Binder variants against ribosomal protein uL13

The target is large ribosomal subunit protein uL13 from Nitratidesulfovibrio vulgaris.

Target sequence: MKTFSPTPENINREWFVVDASDLVLGRLATQITHRLRGKHKPEFAPHMDNGDFIVVVNCEKIKVTGNKLADKKYYRHSGYVGGLHEITLEKLLASHPERVLMNAVRGMLPKNRLGRAMLKKLKVYAGPEHPHAAQNPQPLAIKY

Starting minibinder sequence: SEEEMSPEERIIAIMIFEAMVQEMIEALKKNGKSNKEILAYLREEFKDFVKEMGFTPEEAKLVAEDLLAAFGGDEEAAKEFEEFLLQ

Modelled complex:
């Protein structure tokens, strides 16, 4: 009888960098999530954090399809008269593109301690630079 | 769930979810998938998210209405997706 269970010592974690320019949010988030969970690895175990580190640059250049959904207005009320706040995906992406991608990936990870640990391995930056040169992250191609 | 989501975070999560789902529907249609195949894919990809969000009937209805065009106007597919959100 043989079972395989990865341990921390035998988990191979790599660093990757993705240029988000012109990539569509849903495709990007899905592939990042699969990498963070380690589903692409033969030693995958659903109870282990064995995924890779993912660095994303140029996150302000992420695309969403469908102008109607990007323009759709959502409202949050502060509880005071005149406290209605309008939120759109277009405005959120323009002002906080890191938050958009982090939220998309968070929505595909488990809502527990393991999922939070996976999310910490995602590093998202606006603009072309990141502070992880010492880890020598390798380019990752996003595929359909 | 281990964490509660603020009302603003909930709105943002639903907004982003809807946008992702629209993008996935459109991509799968370009890849020749039927609405039945697309719904099977979405159920599998988002089953945990939907369970943890606890969509209200009003939220599920609005999301499904927004996605009707992405399903090609297929009202049965949009209704099936609405029912999935309410699981």
């Amino acid at each position: 009888m043989k079972t395989f269970s990865p341990t921390p010592e035998n988990i191979n974690r790599e660093w990757f960098v993705v240029d988000a320019s012109d990539l569509v949010l849903g495709r990007l988030a899905t592939q990042i999530t699969h990498r963070l969970r380690g589903k692409h690895k033969p030693e995958f175990a659903p109870h282990m954090d064995n995924g890779d580190f993912i660095v994303v640059v140029n996150c302000e250049k992420i695309k969403v399809t469908g102008n109607k959904l990007a323009d759709k207005k959502y409202y949050r009320h502060s509880g005071y008269v005149g406290g209605l706040h309008e939120i759109t995906l277009e405005k959120l992406l323009a002002s906080h593109p890191e938050r958009v991608l982090m939220n998309a990936v968070r929505g595909m990870l488990p809502k527990n301690r393991l999922g939070r640990a996976m999310l910490k391995k995602l590093k998202v930056y606006a603009g072309p630079e990141h502070p992880h040169a010492a880890q020598n992250p390798q380019p990752l191609a996003i595929k359909y | 769930s281990e964490e509660e989501m603020s009302p603003e975070e909930r709105i943002i999560a639903i907004m982003i979810f809807e946008a992702m789902v629209q993008e996935m529907i459109e991509a799968l249609k370009k890849n020749g998938k039927s609405n039945k195949e697309i719904l099977a894919y979405l159920r599998e990809e988002f089953k945990d998210f939907v369970k943890e969000m606890g969509f209200t009937p009003e939220e599920a209805k609005l999301v499904a209405e927004d996605l009707l065009a992405a399903f090609g106007g297929d009202e049965e597919a949009a209704k099936e997706f609405e029912e999935f959100l309410l699981q």

All structures and effects on binding described here are computational predictions, not measurements.

Problem: The starting design is the first incumbent. What happens when E8M/E18F/E23Y replaces three glutamates in its helix 1?

Solution: The swaps are predicted to destabilize the complex severely and are dropped. The binder no longer docks reliably. Its Glu8 originally rests against target Arg76, Glu18 bonds with target Lys72 and Tyr74, and Glu23 hydrogen-bonds to the target's Gly26 backbone. Losing polar links may explain this, but no swap can be singled out.

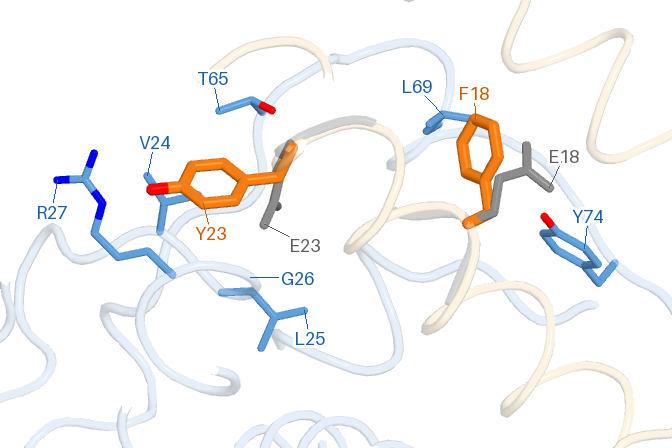
E23Y and E18F overlaid on the earlier pose near target Val24, Gly26 and Tyr74, with old side chains gray, new ones orange and target residues blue. Dashes in these pictures mark polar contacts in a single prediction; the text counts only contacts that most of the models share.

Problem: How does Q22L in binder helix 1 fare?

Solution: It is predicted to be tolerated without benefit, so the incumbent stays. Leucine lies against target Leu69 as glutamine does, suggesting that extra hydrophobicity adds little here. Elsewhere, binder Phe46 loses contact with target Met108.

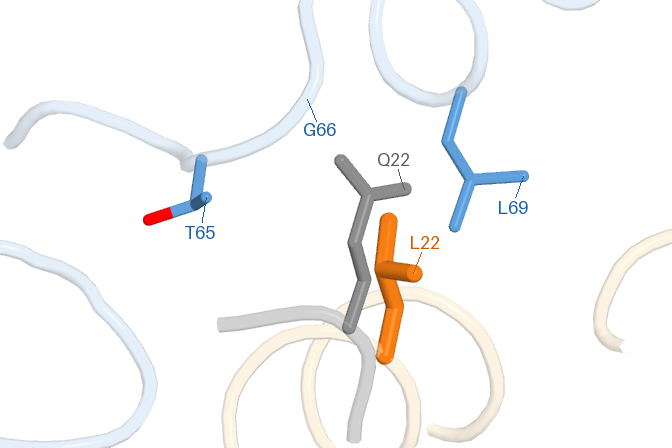
Q22L beside target Thr65, Gly66 and Leu69.

Problem: A19F puts an aromatic ring on binder helix 1. What follows?

Solution: Predicted binding is about the same, and the swap is not kept. Alanine only grazes target Leu69 and Leu89, whereas phenylalanine contacts both, plus Leu25, Val64, Asn67 and Ala70. Binder Phe46 again leaves target Met108. A broader footprint need not improve a design.

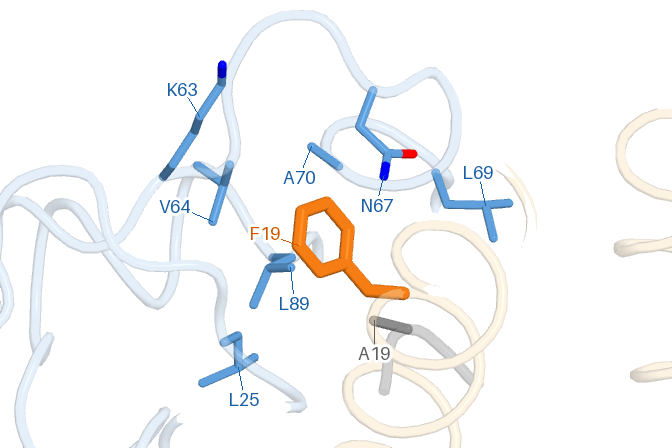
A19F among target Leu25, Val64, Leu69 and Leu89.

Problem: What does shortening an acid in binder helix 2 with E52D do?

Solution: The swap is predicted to be neutral, leaving the incumbent in place. Both acids rest against target Lys111, so their length seems unimportant.

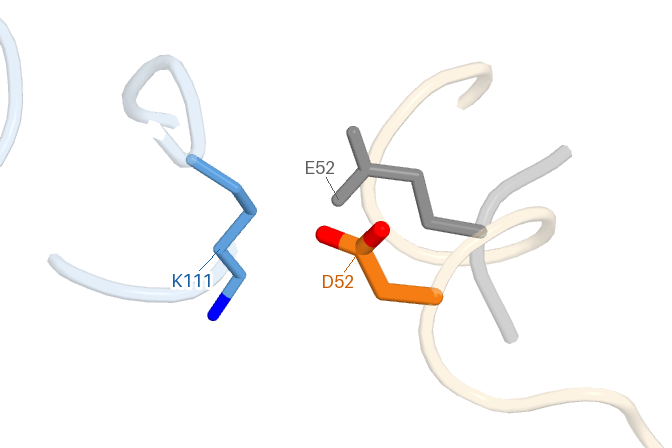
E52D beside target Lys111.

Problem: M15L exchanges one hydrophobic residue for another in binder helix 1. How does binding respond?

Solution: The variant is predicted to bind more weakly and is set aside. Methionine spans target Tyr74, Ile87, Thr88 and Leu89, while leucine retains only Ile87. This patch probably suits a long, flexible side chain.

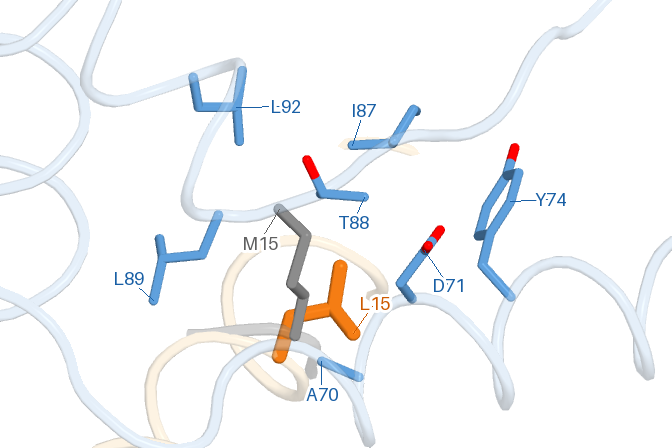
M15L facing target Tyr74, Ile87, Thr88 and Leu89.

Problem: What is the effect of I11L/M24D/L28M, all in binder helix 1?

Solution: The combination is predicted to be highly damaging and is rejected, with no dependable binding arrangement. In the incumbent, Ile11 sits against target Tyr74, Arg76 and Ile87, Met24 skims the target, and Leu28 makes no lasting contact. Altered branching at 11 or a new charge at 24 could be responsible.

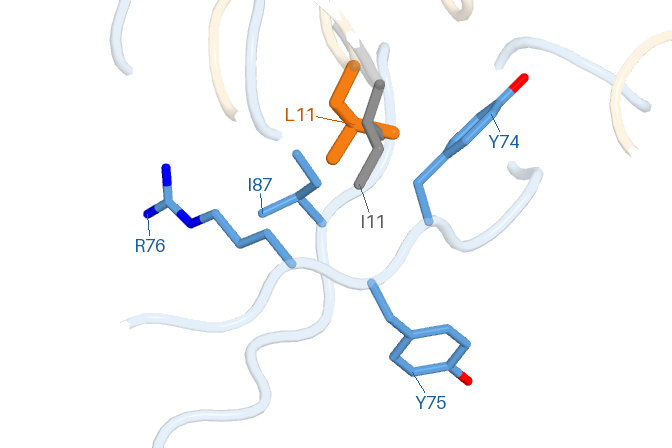
I11L near target Tyr74, Arg76 and Ile87.

Problem: E18Q removes a charge from binder helix 1. How does it compare?

Solution: Little change in binding is predicted, and the incumbent stands. Glutamine keeps the hydrogen bond to target Tyr74 but gives up the Lys72 salt bridge and Leu69 contact, which therefore look dispensable at this position.

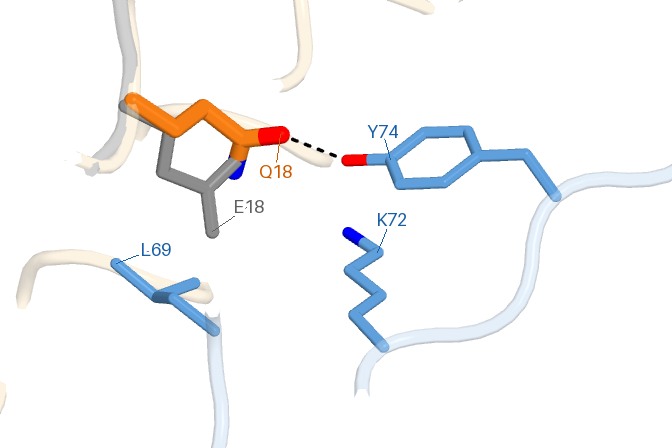
E18Q with target Leu69, Lys72 and Tyr74.

Problem: What does A19V do in binder helix 1?

Solution: It is predicted to stabilize the complex, and this variant becomes the incumbent. Valine nestles against target Val64, Leu69 and Leu89, a hydrophobic patch alanine hardly reaches, and binder Gln22 gains a hydrogen bond to the target's Thr65 backbone. Since phenylalanine brings no gain, a compact fit seems to matter more than bulk.

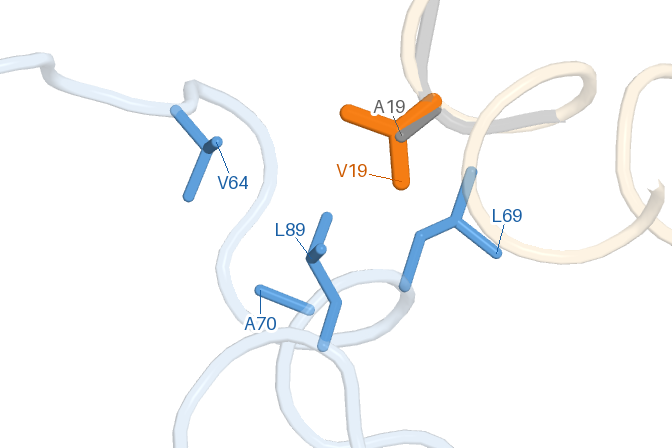
A19V among target Val64, Leu69, Ala70 and Leu89.

Problem: N31R/E52G/L62E makes one swap in each of binder helices 1, 2 and 3. What results?

Solution: This variant is predicted to bind more tightly, and all three swaps are carried forward. Two previously unengaged positions find partners: Arg31 hydrogen-bonds to the backbone of target Tyr144, and Glu62 forms a salt bridge with target Lys72. Gly52 largely lets go of target Lys111, while binder Met24 and Asp48 gain contacts with target Gly26 and Pro110, respectively. The new polar links plausibly help, though their contributions cannot be separated.

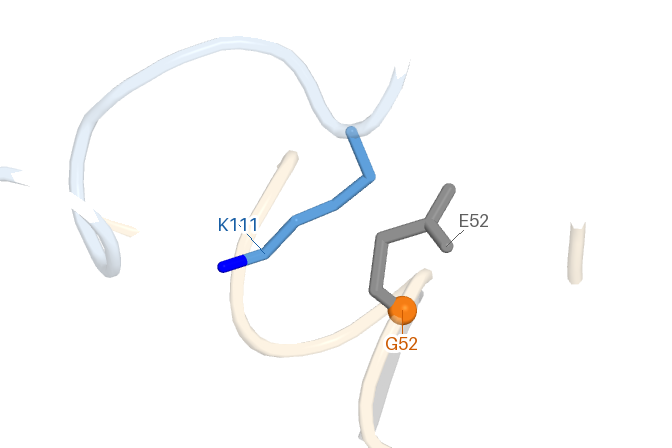
E52G beside target Lys111.

Problem: How does the binder respond to M15I/M24D/F46Y, in helices 1 and 2?

Solution: Weaker binding is predicted, so the incumbent remains. Ile15 keeps target Tyr74 and Leu89 but misses Ile87 and Thr88. Asp24 loses methionine's contact with target Gly26, and Tyr46 loses phenylalanine's with target Met108. Polar links to target Lys72, Thr65 and His34 also disappear. Reduced packing is a likely cause, but not traceable to one swap.

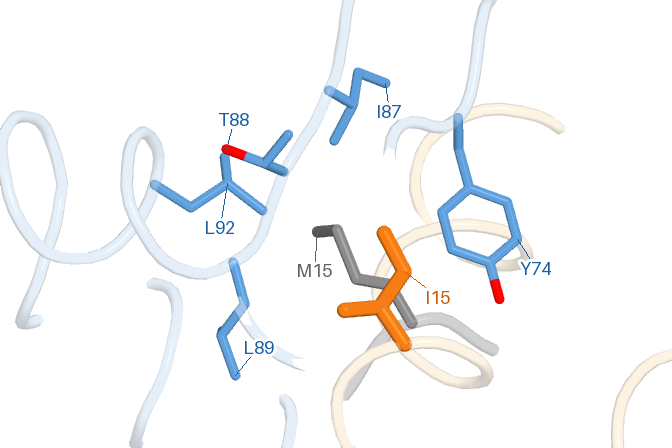
M15I facing target Tyr74, Ile87, Thr88 and Leu89.

Problem: E2Y alters the binder's N-terminal loop. What is the effect?

Solution: The swap is predicted to destabilize the complex greatly and is discarded. Glu2 has no persistent target partner, yet the variant cannot be placed on the target with confidence. The contacts do not explain this.

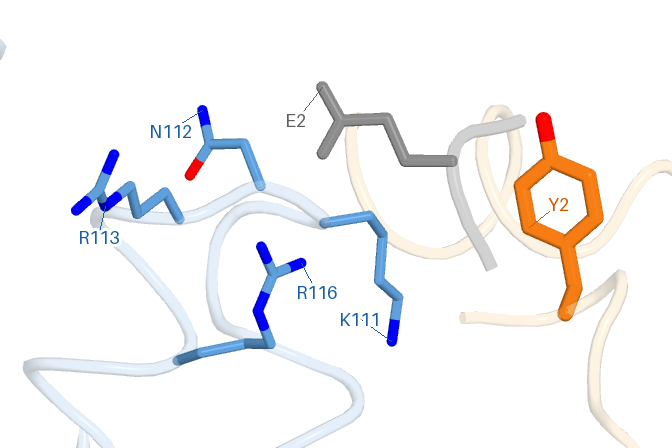
E2Y overlaid on the earlier pose near target Lys111, Asn112, Arg113 and Arg116.

Problem: A13N adds an amide to binder helix 1. How does it fare?

Solution: It is predicted to be strongly advantageous and joins the incumbent. Where alanine has no regular partner, asparagine hydrogen-bonds to target Asn103. Binder Glu9 gains bonds to target Arg99 and Asn103, and binder Ile14 meets target Tyr74. This polar network apparently outweighs losing the links from binder Glu18 to target Lys72 and from binder Met24 to target Gly26.

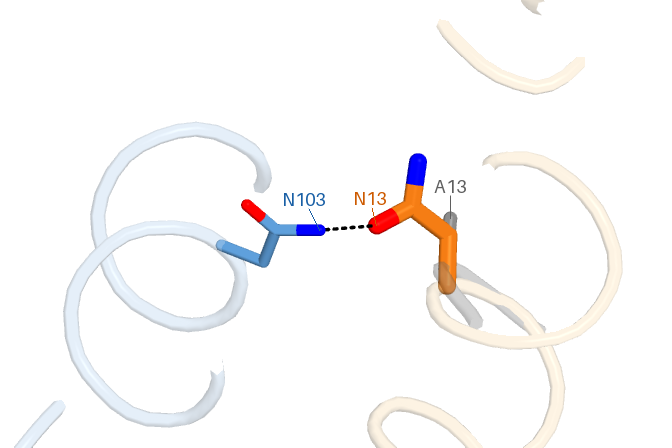
A13N beside target Asn103.

Problem: What comes of lengthening an acid in binder helix 2 with D48E?

Solution: The swap is predicted to be tolerated, but is not adopted. Aspartate pairs with target Arg37 and touches Leu109. Glutamate gives up the salt bridge, lies along target Met108, Leu109 and Pro110, and has a backbone hydrogen bond with Lys111. The trade appears even.

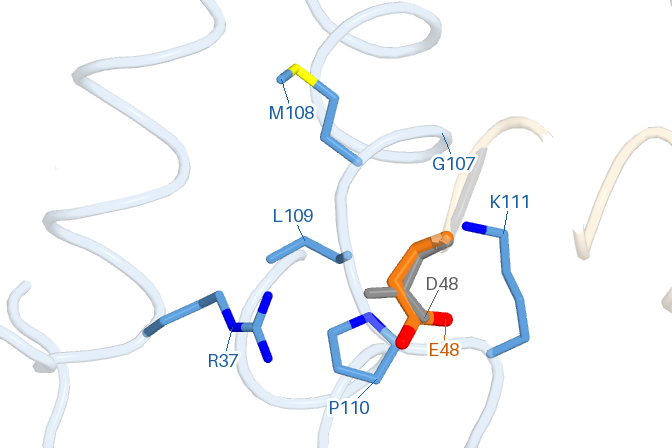
D48E near target Arg37 and the stretch from Gly107 to Lys111.

Problem: How does N13H/E18R/E45D, in binder helices 1 and 2, compare?

Solution: It is predicted to bind far more weakly and is dropped. His13 loses the hydrogen bond to target Asn103, as does binder Glu9. Arg18 still bonds to target Tyr74 but brings positive charge close to Lys72. Asp45 trades a hydrogen bond to target His34 for contact with Met108. Both lost bonds and repulsion may contribute.

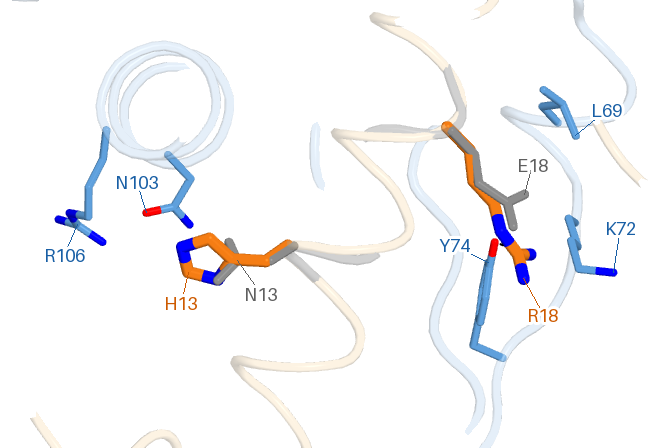
E18R and N13H with target Lys72, Tyr74 and Asn103.

Problem: E8D/E9H/E45S changes three glutamates in binder helices 1 and 2. What follows?

Solution: A large destabilization is predicted, and the incumbent holds. Asp8 keeps its salt bridge to target Arg76 but not to Arg99. His9 releases target Arg99 and Asn103, Ser45 releases target His34, and binder Asn13 loses its bond to Asn103. Binder Glu18 regains target Lys72, which seems too little to replace that network.

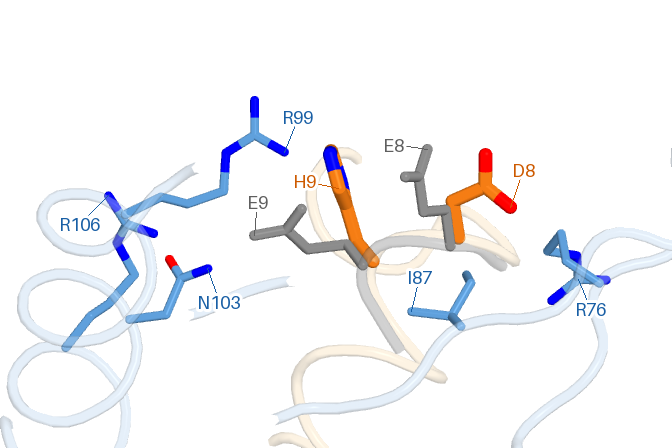
E8D and E9H near target Arg76, Arg99 and Asn103.

Problem: M15W/M20S/F49Q replaces two methionines in binder helix 1 and a phenylalanine in helix 2. What is the result?

Solution: The swaps are predicted to destabilize the complex sharply, and none is carried forward. The variant finds no convincing position on the target. In the incumbent, Met15 spans target Tyr74 and Ile87 to Leu89, Met20 fits against target Leu25, Gly26, Ala104 and Met108, and Phe49 lies on target Gly107, with a hydrogen bond between their backbones. Tryptophan may be too bulky and rigid for its patch, while serine and glutamine offer much less hydrophobic surface, but the loss cannot be assigned to any one swap.

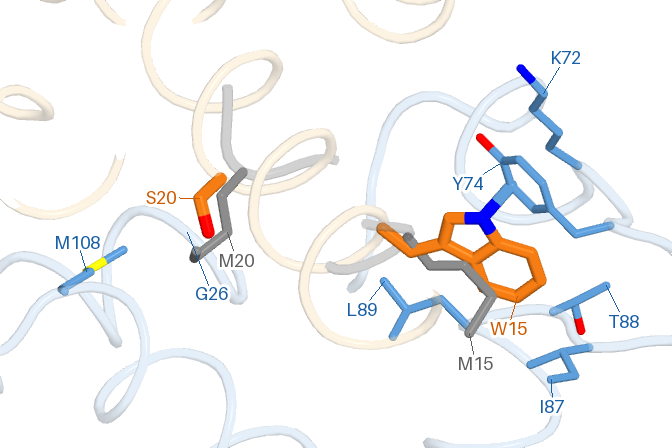
M15W and M20S near target Gly26, Tyr74, Ile87, Leu89 and Met108.

Problem: What does D66Y do in binder helix 3?

Solution: It is predicted to be very damaging and is not kept. Tyrosine preserves contact with target Leu69 and Lys72 but cannot form aspartate's salt bridge to the lysine. Binder Gln22 also loses its bond to the target's Thr65 backbone. Although binder Glu18 pairs with Lys72 again, negative charge at 66 appears more valuable.

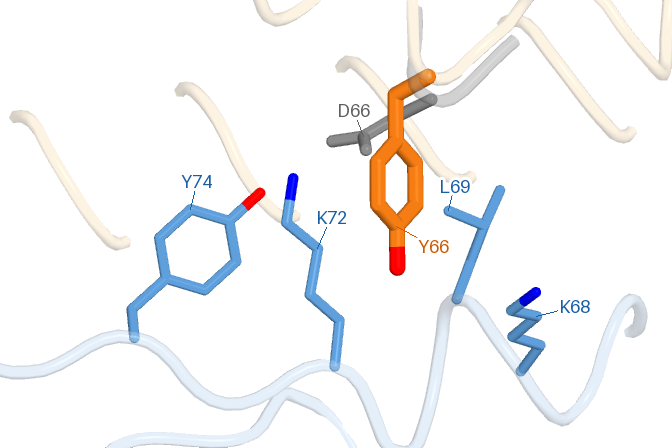
D66Y with target Lys68, Leu69, Lys72 and Tyr74.

The best design overall carries A13N/A19V/N31R/E52G/L62E and is predicted to bind far more tightly than the start.

Final sequence: SEEEMSPEERIINIMIFEVMVQEMIEALKKRGKSNKEILAYLREEFKDFVKGMGFTPEEAKEVAEDLLAAFGGDEEAAKEFEEFLLQ

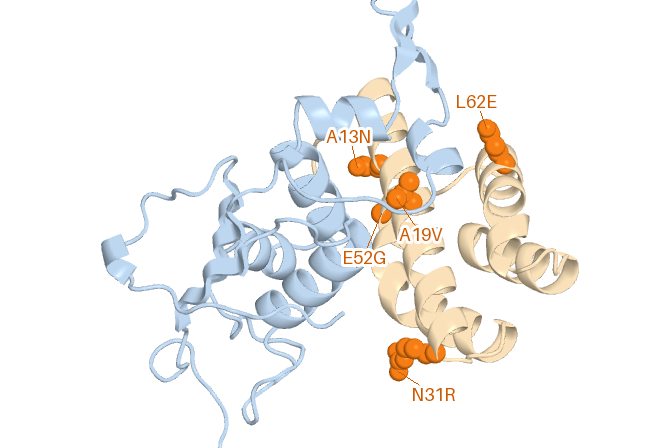
The final complex, with the target pale blue, the binder pale orange and side chains that differ from the start as orange spheres.

The predictions favor a binder whose helix 1 presents a closely fitted hydrophobic face. That means flexible Met15 across target Tyr74 and Ile87 to Leu89, and compact Val19 against target Val64, Leu69 and Leu89. Binder Ile11, Ile12, Ile16 and Met20 extend this face, though none is tested alone.

Around it, the predictions favor matched polar groups: an amide at binder position 13 for target Asn103, glutamates at 8 and 9 for target Arg76 and Arg99, and acids at 62 and 66 for target Lys72. Of these, Asn13 and Asp66 have the support of single swaps. Binder positions 18, 22, 48 and 52 tolerate modest changes. The changes to avoid are those that replace Met15, remove the charge at 66 or disturb the bonds to target Arg99 and Asn103, and probably those that bring positive charge near target Lys72.